Minibinder mutations against a GNAT family acetyltransferase

The surface this binder covers is a stretch of strands and neighbouring loops on a GNAT family acetyltransferase from Betaproteobacteria. It mixes exposed hydrophobic side chains with acidic and basic ones, and a helical minibinder of 73 residues lies across it. All structures and outcomes here are computed, with each design judged at its predicted interface, and none has been measured.

Target sequence: MKAPQVNVQQLGLEPADDGDFEALLALRIAAMREGLERLGRFDPARVRERLGRSFSPANTRHILLDGQRVGFMAVTRGESMWRLDHLYVDPACAAQGIGGWALGRILGEADAEGVAVALTALKRSDANRFYERHGFRRIDENDWDVHYLRPAQNRSPRQES

Starting binder: MDVAEEAFLDLLLPFAAMYIVGGEDEDEVHRRFREEMRRRGASEEEVERAGRRFLRYLRNPVYREVVREQYRR

The two are predicted to dock like this:
């Protein structure tokens, strides 16, 4: 039996605003809990502190399924490289292709601007295969995390040089 | 608002290219990168972290390939 897959017409993005912090925190905690508990690093107060330091509504978009907020993504945009700070989907909606769709939107935007994308993911997690399938290459790692870089895809247009 | 991170993301590629493609001295490029981070408002602690991160990128074979491709004619 095949798991249900969402139709891309059901999916959307919506800018976050200042009032969304608590909802995003709850979603981040839900999405990260199992992975951080496995590493002995789950601490809700620390998750709150880190999200509070990084939260910028201008950089953050809700992921919608049939108009309902089921995840979020956040990107810090530099002129020469972007950093994907967050990409989380509610575990209740997992395994329906939502994360892949959302990542595809970010990468399409990065390709239109001709920039590379960097991110950090927990070591030994499904996230590693997920990002690697989307063209991210490992550039460094420590005991906990892998650092990834996806090269710019449209950087060398021949007709413009 | 993370001024230091935005500065890092703005400056990484052009300064890395000075070394990787342009052949400039690694220590000089590192010093100039740190000076520009400081000029953009990074604290001394942030400048030191960004400088170490910058060197990791400069010395990474995957990133070096990325930079060379960005500047290939």
């Amino acid at each position: 039996m095949k798991a249900p897959q969402v139709n891309v017409q059901q999916l959307g993005l919506e800018p976050a605003d200042d009032g969304d912090f608590e909802a995003l925190l709850a979603l981040r905690i839900a999405a990260m809990r199992e992975g951080l508990e496995r590493l002995g690093r789950f601490d809700p107060a620390r998750v709150r502190e880190r999200l509070g330091r990084s939260f910028s509504p201008a950089n953050t978009r809700h992921i919608l399924l049939d108009g309902q907020r089921v995840g979020f993504m956040a990107v810090t945009r530099g002129e020469s490289m972007w950093r994907l700070d967050h990409l989380y989907v509610d575990p209740a909606c997992a395994a329906q292709g939502i994360g892949g769709w959302a990542l595809g939107r970010i990468l399409g935007e990065a390709d239109a601007e001709g920039v590379a994308v960097a991110l950090t993911a927990l070591k030994r997690s499904d996230a590693n295969r997920f990002y690697e399938r989307h063209g991210f290459r490992r550039i460094d790692e420590n005991d906990w995390d892998v650092h990834y870089l996806r090269p710019a895809q449209n950087r060398s247009p021949r007709q413009e040089s | 608002m993370d001024v230091a991170e935005e500065a890092f993301l703005d400056l990484l590629l052009p300064f890395a290219a000075m070394y990787i493609v342009g052949g400039e001295d690694e220590d000089e490029v590192h010093r100039r990168f740190r000076e520009e981070m400081r000029r953009r408002g990074a604290s001394e602690e942030e400048v030191e972290r960004a400088g170490r991160r910058f060197l990791r990128y400069l010395r990474n074979p995957v990133y070096r390939e990325v930079v060379r491709e960005q500047y290939r004619r």

Every mutation is in the binder. Each mutant is built on, and compared with, the current lead, which at first is the starting design.

Mutant 1 combines leucine 9 to tryptophan, glutamate 65 to phenylalanine and glutamine 70 to asparagine. Leu9 rests against target Thr76, Met81 and Arg83, Glu65 forms a salt bridge with target Arg137, and Gln70 grazes target Gly114, Ala152 and Arg155. The set is predicted to be harmful, and the binder cannot be placed reliably. Crowding by tryptophan or the loss of the salt bridge could be responsible.

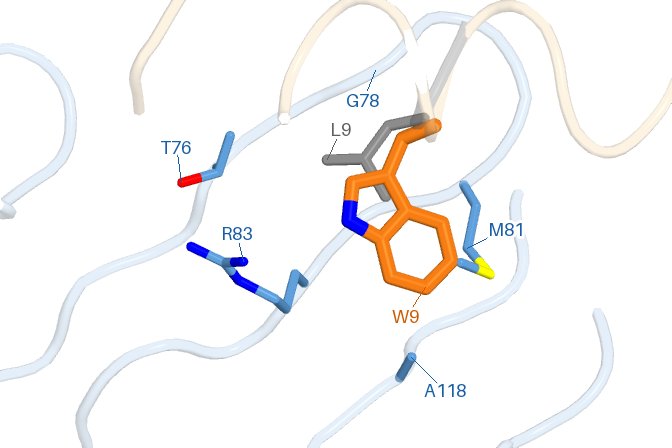
Leucine 9 to tryptophan, overlaid on the earlier pose near target Thr76, Met81 and Arg83, with the old side chain gray, the new one orange and target residues blue. Dashes in these pictures mark polar contacts in a single prediction; the text goes by what most predictions agree on, which may be fewer bonds.

Mutant 2 changes asparagine 60 to tryptophan. Asn60 sits in a binder loop, touching target Ile139 and hydrogen bonding to its backbone. The prediction is a harmful change, with the pose left uncertain. A small amide suits the exposed edge of a strand, and a bulky indole probably cannot reproduce that bond.

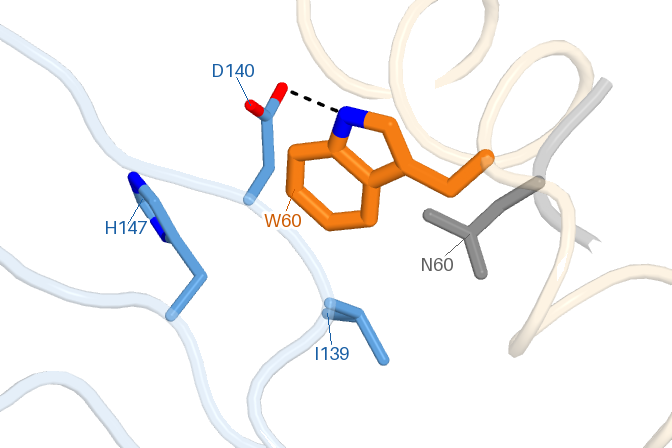
Asparagine 60 to tryptophan, with target Ile139, Asp140 and His147.

Mutant 3 takes glutamate 65 to leucine, at the fourth-helix position that pairs with target Arg137. This is predicted to be harmful, and no dependable pose emerges. Leucine offers the arginine no countercharge, which suggests that the salt bridge helps hold the starting design in place.

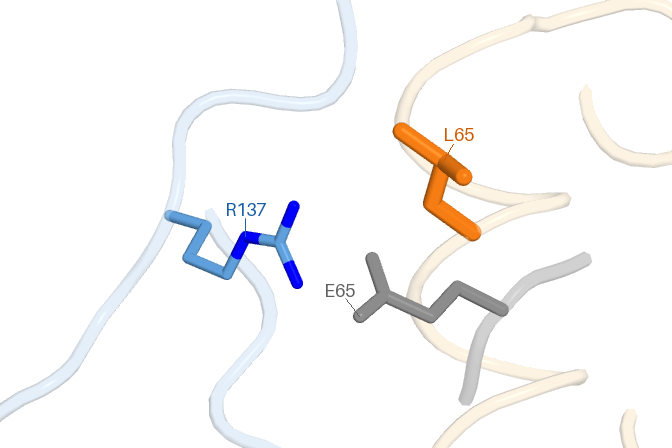
Glutamate 65 to leucine, beside target Arg137.

Mutant 4 changes leucine 9 to isoleucine. Besides touching target Thr76, Met81 and Arg83, this first-helix residue hydrogen bonds through its backbone to target Ser80. The swap comes out as harmful in the prediction, with the binder's placement in doubt. The two side chains are equally large and similarly greasy, so shape is the likely issue: isoleucine branches right beside the backbone.

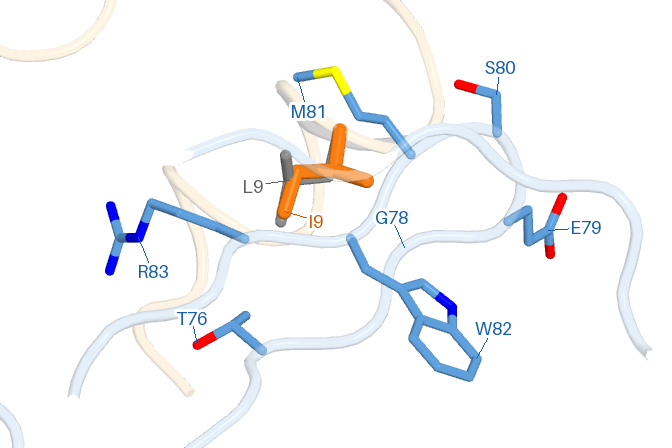
Leucine 9 to isoleucine, overlaid on the earlier pose near target Thr76, Ser80, Met81 and Arg83.

Mutant 5 carries proline 14 to valine, arginine 56 to glutamine and glutamate 69 to glutamine. Pro14 brushes target Ser80, Arg56 forms a salt bridge with target Asp140, and Glu69 has no consistent partner. Together they are predicted to be harmful, and the complex is poorly defined. Giving up the charge pair with Asp140 is one plausible cause, though either other mutation could contribute.

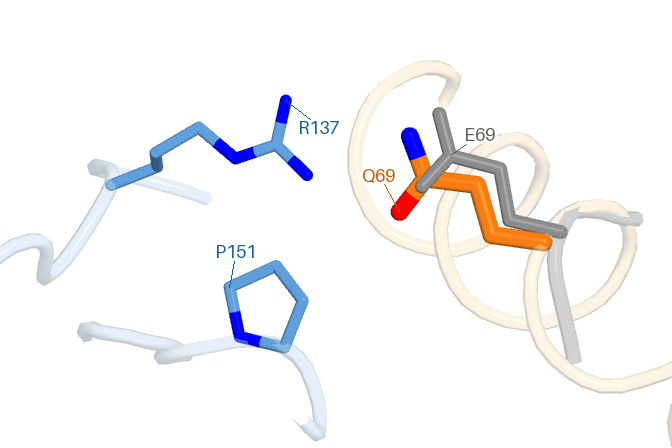
Glutamate 69 to glutamine, overlaid on the earlier pose near target Arg137 and Pro151.

Mutant 6 has leucine 9 to arginine, glutamate 65 to arginine and valine 66 to phenylalanine. Leu9 lies by target Met81 and Arg83, Glu65 pairs with target Arg137, and Val66 sits against target Leu149 and Pro151. A harmful effect is predicted, without a trustworthy pose. Both new arginines would land near target arginines, so repulsion is a reasonable guess, and phenylalanine may also be too large.

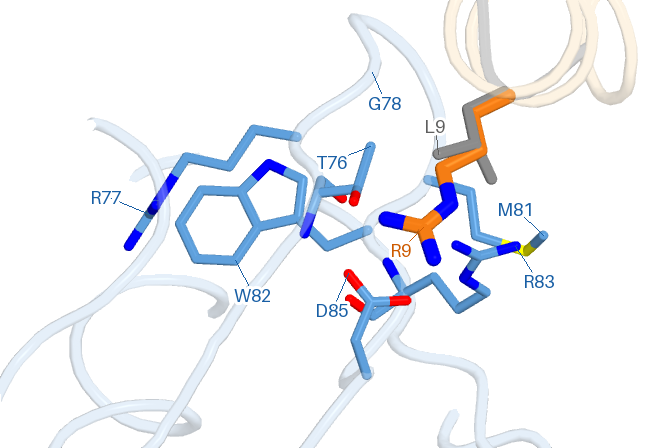
Leucine 9 to arginine, overlaid on the earlier pose near target Thr76, Met81, Arg83 and Asp85.

Mutant 7 changes tyrosine 57 to phenylalanine in the third helix, where the ring contacts target Met81 and Ile139. Removing just the hydroxyl is predicted to be harmful and leaves the docking unresolved. The starting contacts show no hydrogen bond from Tyr57 to the target, so they do not explain this result.

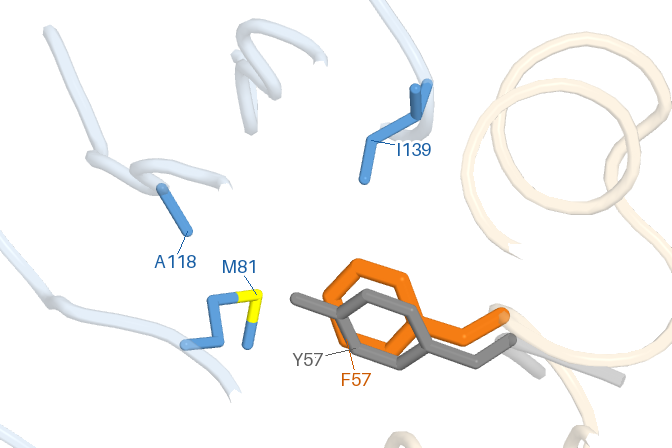
Tyrosine 57 to phenylalanine, with target Met81, Ala118 and Ile139.

Mutant 8 brings together aspartate 10 to arginine, leucine 13 to glutamine and glutamine 70 to serine. Asp10 hydrogen bonds to the backbone of target Glu79, despite their like charges, Leu13 leans on target Ser80, and Gln70 skims the target loops around Gly114 and Ala152. The combination is predicted to be harmful, with no clear placement. Arginine looks like a better charge match for Glu79, but it may sacrifice the backbone bond, and the other mutations cloud the comparison.

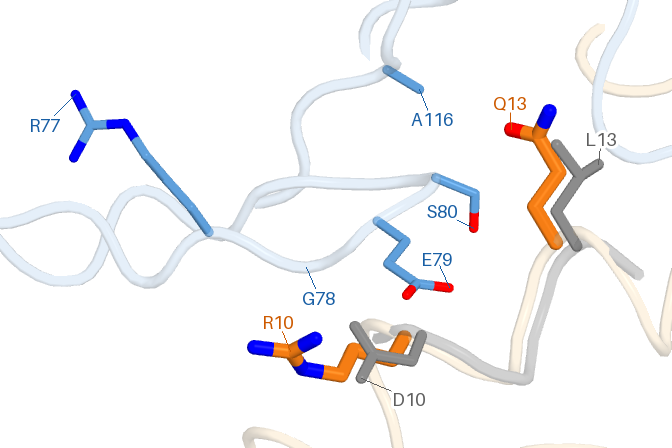
Aspartate 10 to arginine and leucine 13 to glutamine, with target Gly78, Glu79 and Ser80.

Mutant 9 consists of leucine 9 to glycine, tyrosine 63 to tryptophan and glutamine 70 to leucine. Leu9 covers target Met81, Tyr63 meets target Leu149, and Gln70 lightly touches target Gly114, Ala152 and Arg155. These are predicted to be harmful as a group, and the pose is unreliable. Glycine removes a hydrophobic side chain and tends to loosen helices, making it a suspect, though not an isolated one.

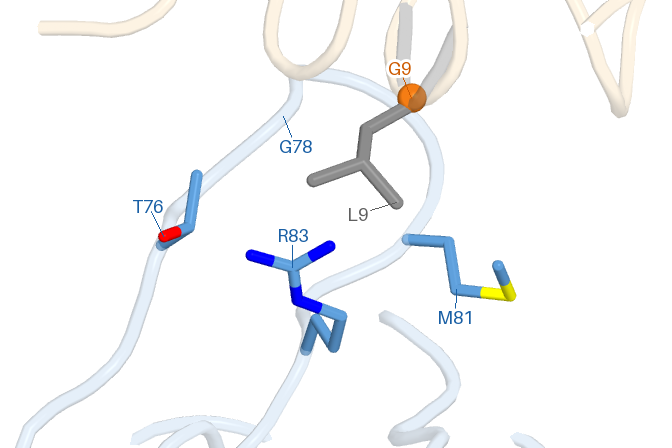
Leucine 9 to glycine, overlaid on the earlier pose near target Thr76, Met81 and Arg83.

Mutant 10 joins leucine 9 to arginine, leucine 13 to isoleucine and tyrosine 57 to arginine. Leu9 and Tyr57 both touch target Met81, while Leu13 touches target Ser80. The predicted effect is harmful, and the binder finds no settled position. Surrounding a hydrophobic methionine with positive charges probably suits it poorly.

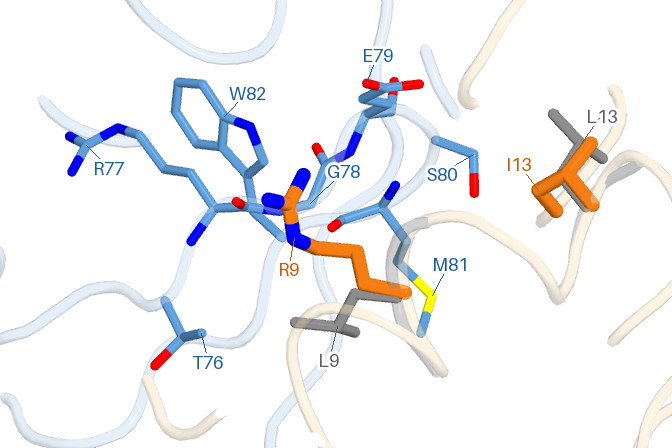
Leucine 9 to arginine and leucine 13 to isoleucine, overlaid on the earlier pose near target Glu79, Ser80 and Met81.

Mutant 11 changes glutamine 70 to tyrosine, near the end of the fourth helix, where Gln70 only grazes target Gly114, Ala152 and Arg155. It is predicted to be harmless, performing about like the current lead, and is not carried forward. Tyr70 makes just a glancing contact with Gly114, so the ring seems to fit at the rim without adding anything.

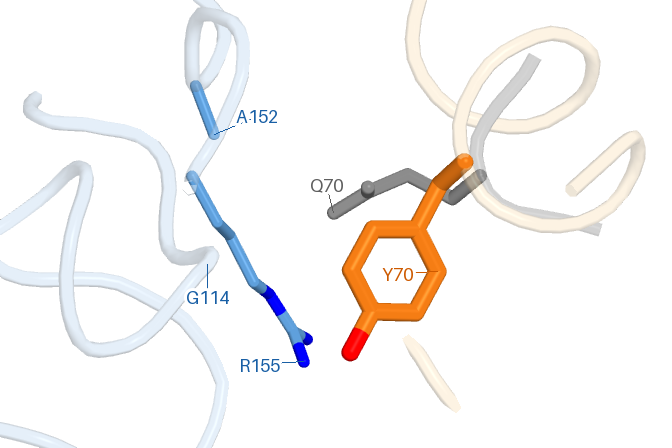
Glutamine 70 to tyrosine, with target Gly114, Ala152 and Arg155.

Mutant 12 combines glutamate 6 to alanine, aspartate 10 to glutamate and arginine 72 to glutamine. Glu6 brushes target Thr76, Asp10 bonds to the backbone of target Glu79, and Arg72 makes no regular contact. The prediction marks this set as harmful, with an uncertain pose. Asp10 is the most involved of the three, and a longer acid might miss the backbone bond while keeping the repulsion.

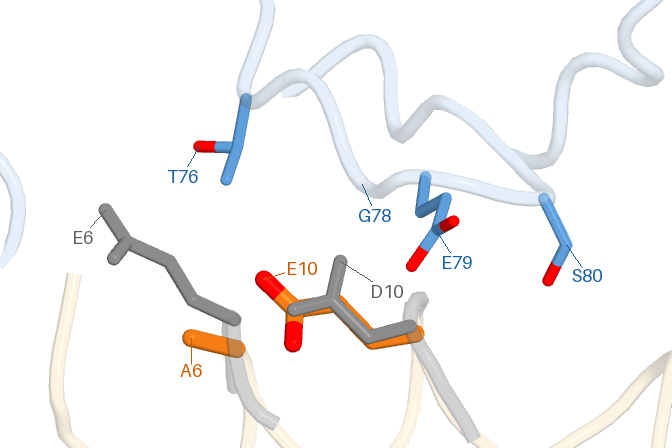
Aspartate 10 to glutamate and glutamate 6 to alanine, with target Thr76, Glu79 and Ser80.

Mutant 13 takes proline 14 to leucine, at a first-helix position in faint contact with target Ser80. This is predicted to be harmful, and the complex cannot be modelled with confidence. So light a contact hardly accounts for that. Proline may instead shape the helix that faces the target loop.

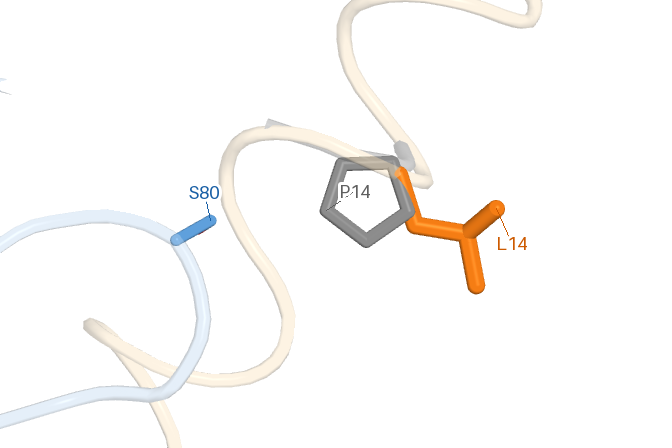
Proline 14 to leucine, beside target Ser80.

Mutant 14 changes glutamine 70 to methionine, at the rim by target Gly114, Ala152 and Arg155. The result is predicted to be harmful, with the placement unclear. Glutamine and the tolerated tyrosine both have polar tips that methionine lacks, which may matter, but the sparse contacts offer no firm explanation.

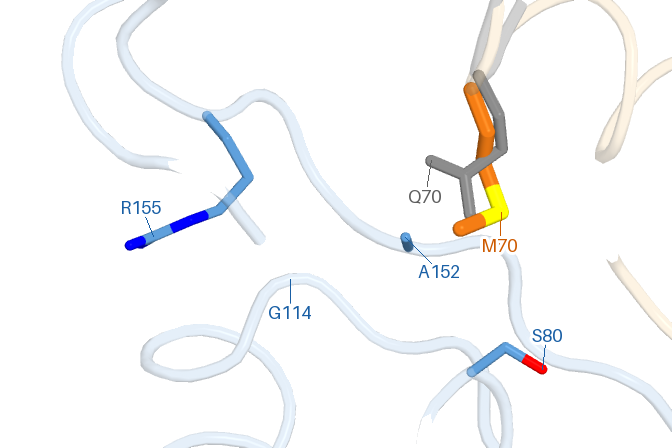
Glutamine 70 to methionine, with target Ser80, Gly114, Ala152 and Arg155.

Mutant 15 changes leucine 9 to alanine, where Leu9 meets target Thr76, Met81 and Arg83. Harmful is the predicted verdict, and no convincing pose is found. Alanine is comfortable in a helix, so the likelier problem is that it is too short to cover Met81.

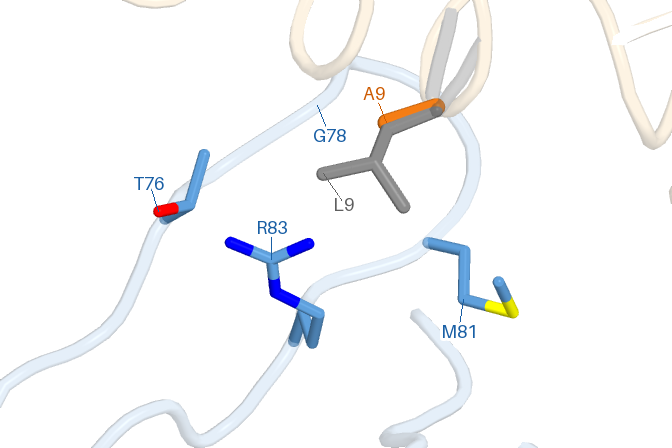
Leucine 9 to alanine, overlaid on the earlier pose near target Thr76, Met81 and Arg83.

Mutant 16 turns proline 14 to methionine, at the spot that skims target Ser80. It is predicted to be harmful and leaves the binder's position in doubt. A flexible chain does no better here than leucine, which fits the idea that proline matters through its backbone geometry.

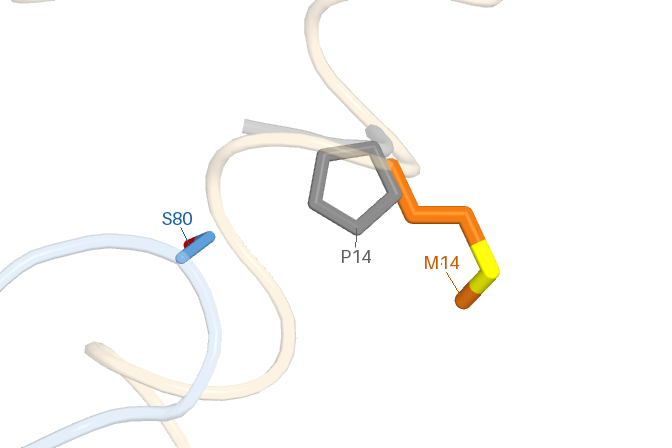
Proline 14 to methionine, beside target Ser80.

Mutant 17 changes leucine 9 to methionine, again at the position touching target Thr76, Met81 and Arg83. This is predicted to be very helpful, and it becomes the current lead. Met9 keeps the backbone bond to target Ser80 and lies against Met81, while the pose shifts. Binder Pro14 now presses on Ser80, Tyr57 reaches target Asp140, and Tyr63 adds target Ile139. Meanwhile binder Glu5 stops resting on Arg83, Leu12 leaves Met81, and Leu13 moves from Ser80 to Met81. A long, unbranched, uncharged chain probably lets the binder settle in a way the shorter, branched, bulky or charged ones do not.

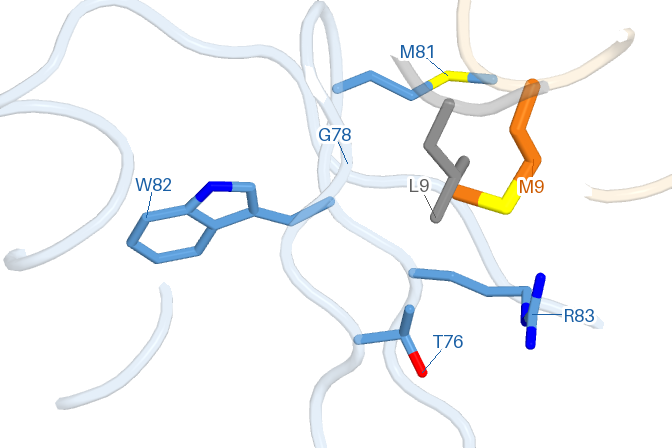
Leucine 9 to methionine, with target Thr76, Met81 and Arg83.

Mutant 18 adds leucine 13 to valine, arginine 40 to methionine and valine 66 to isoleucine. In the current lead, Leu13 touches target Met81, Arg40 has no stable partner, and Val66 nestles among target Arg137, Leu149 and Pro151. The set is predicted to be severely harmful, with no reliable pose, so the lead stands. Shortening one hydrophobic contact and enlarging another may spoil a close fit, though the loss of Arg40 could also matter.

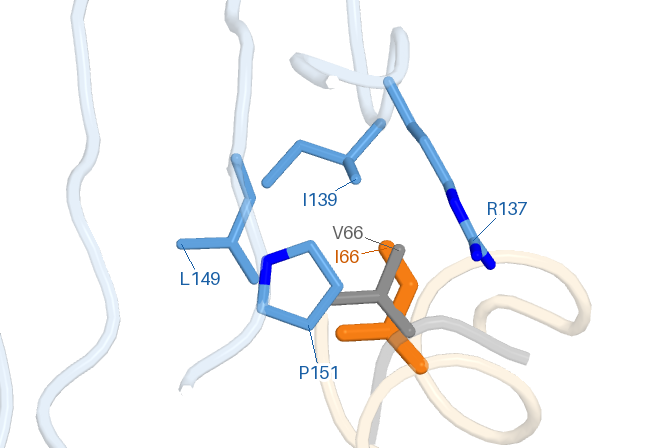
Valine 66 to isoleucine, with target Arg137, Ile139, Leu149 and Pro151.

Mutant 19 adds valine 47 to alanine, valine 62 to threonine and tyrosine 63 to phenylalanine. Val47 has no consistent target contact, Val62 grazes target Arg137, Arg138 and Ile139, and Tyr63 rests on target Ile139 and Leu149. Together they are predicted to be strongly helpful, and all three are carried forward. Thr62 sits more firmly against Arg137, Phe63 keeps both hydrophobic partners, Ala47 still makes no regular contact, and binder Leu12 regains target Met81. Threonine may suit the polar arginine and phenylalanine the greasy patch, but no mutation can be credited alone.

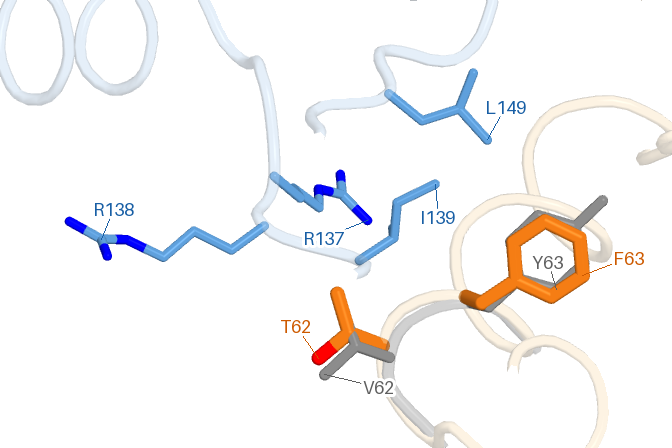
Tyrosine 63 to phenylalanine and valine 62 to threonine, with target Arg137, Arg138, Ile139 and Leu149.

The best design overall is mutant 19, carrying Met9, Ala47, Thr62 and Phe63. It is predicted to be far better than the start, and its modelled interface is confident.

Final binder: MDVAEEAFMDLLLPFAAMYIVGGEDEDEVHRRFREEMRRRGASEEEAERAGRRFLRYLRNPTFREVVREQYRR

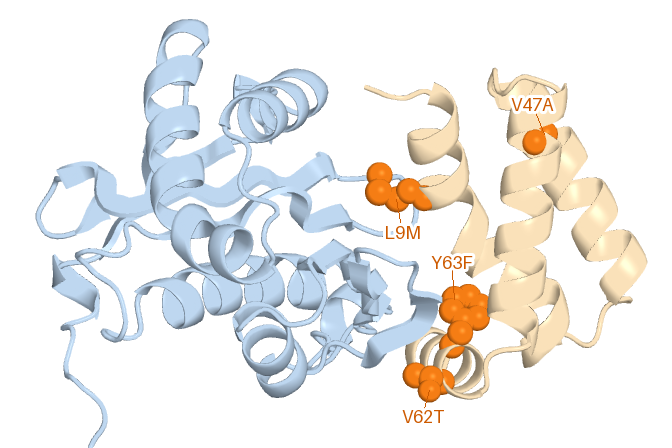
The whole final complex, with the target pale blue, the binder pale orange and the side chains that differ from the start as orange spheres.

For this target, the predictions favor hydrophobic cover on two patches. Target Met81 takes binder Met9, Leu12 and Leu13, with methionine at position 9 the clearest single gain. Target Ile139, Leu149 and Pro151 take the rings of binder Tyr57 and Phe63 and the compact Val66, with Thr62 alongside on target Arg137.

Around those patches, they favor short polar side chains that reach the target backbone: binder Asp10 to Glu79, Asn60 to Ile139, and, at the rim, the longer Gln70 to Gly114 and Ala152. Binder Pro14 stays against target Ser80, and Tyr57 keeps its hydroxyl, ending up hydrogen bonded to target Asp140. Charges are complementary too, with binder Arg40, Arg56 and Glu69 pairing with target Glu79, Asp140 and Arg137 in the final model, although none of these was tested alone.

The predictions argue against a small or beta-branched residue at binder position 9, tryptophan at 60, methionine at 70, and replacing Pro14, Tyr57 or, in the starting pose, Glu65. Arginine facing target Met81 or Arg137 also looks unfavorable, though that evidence comes only from combined mutations.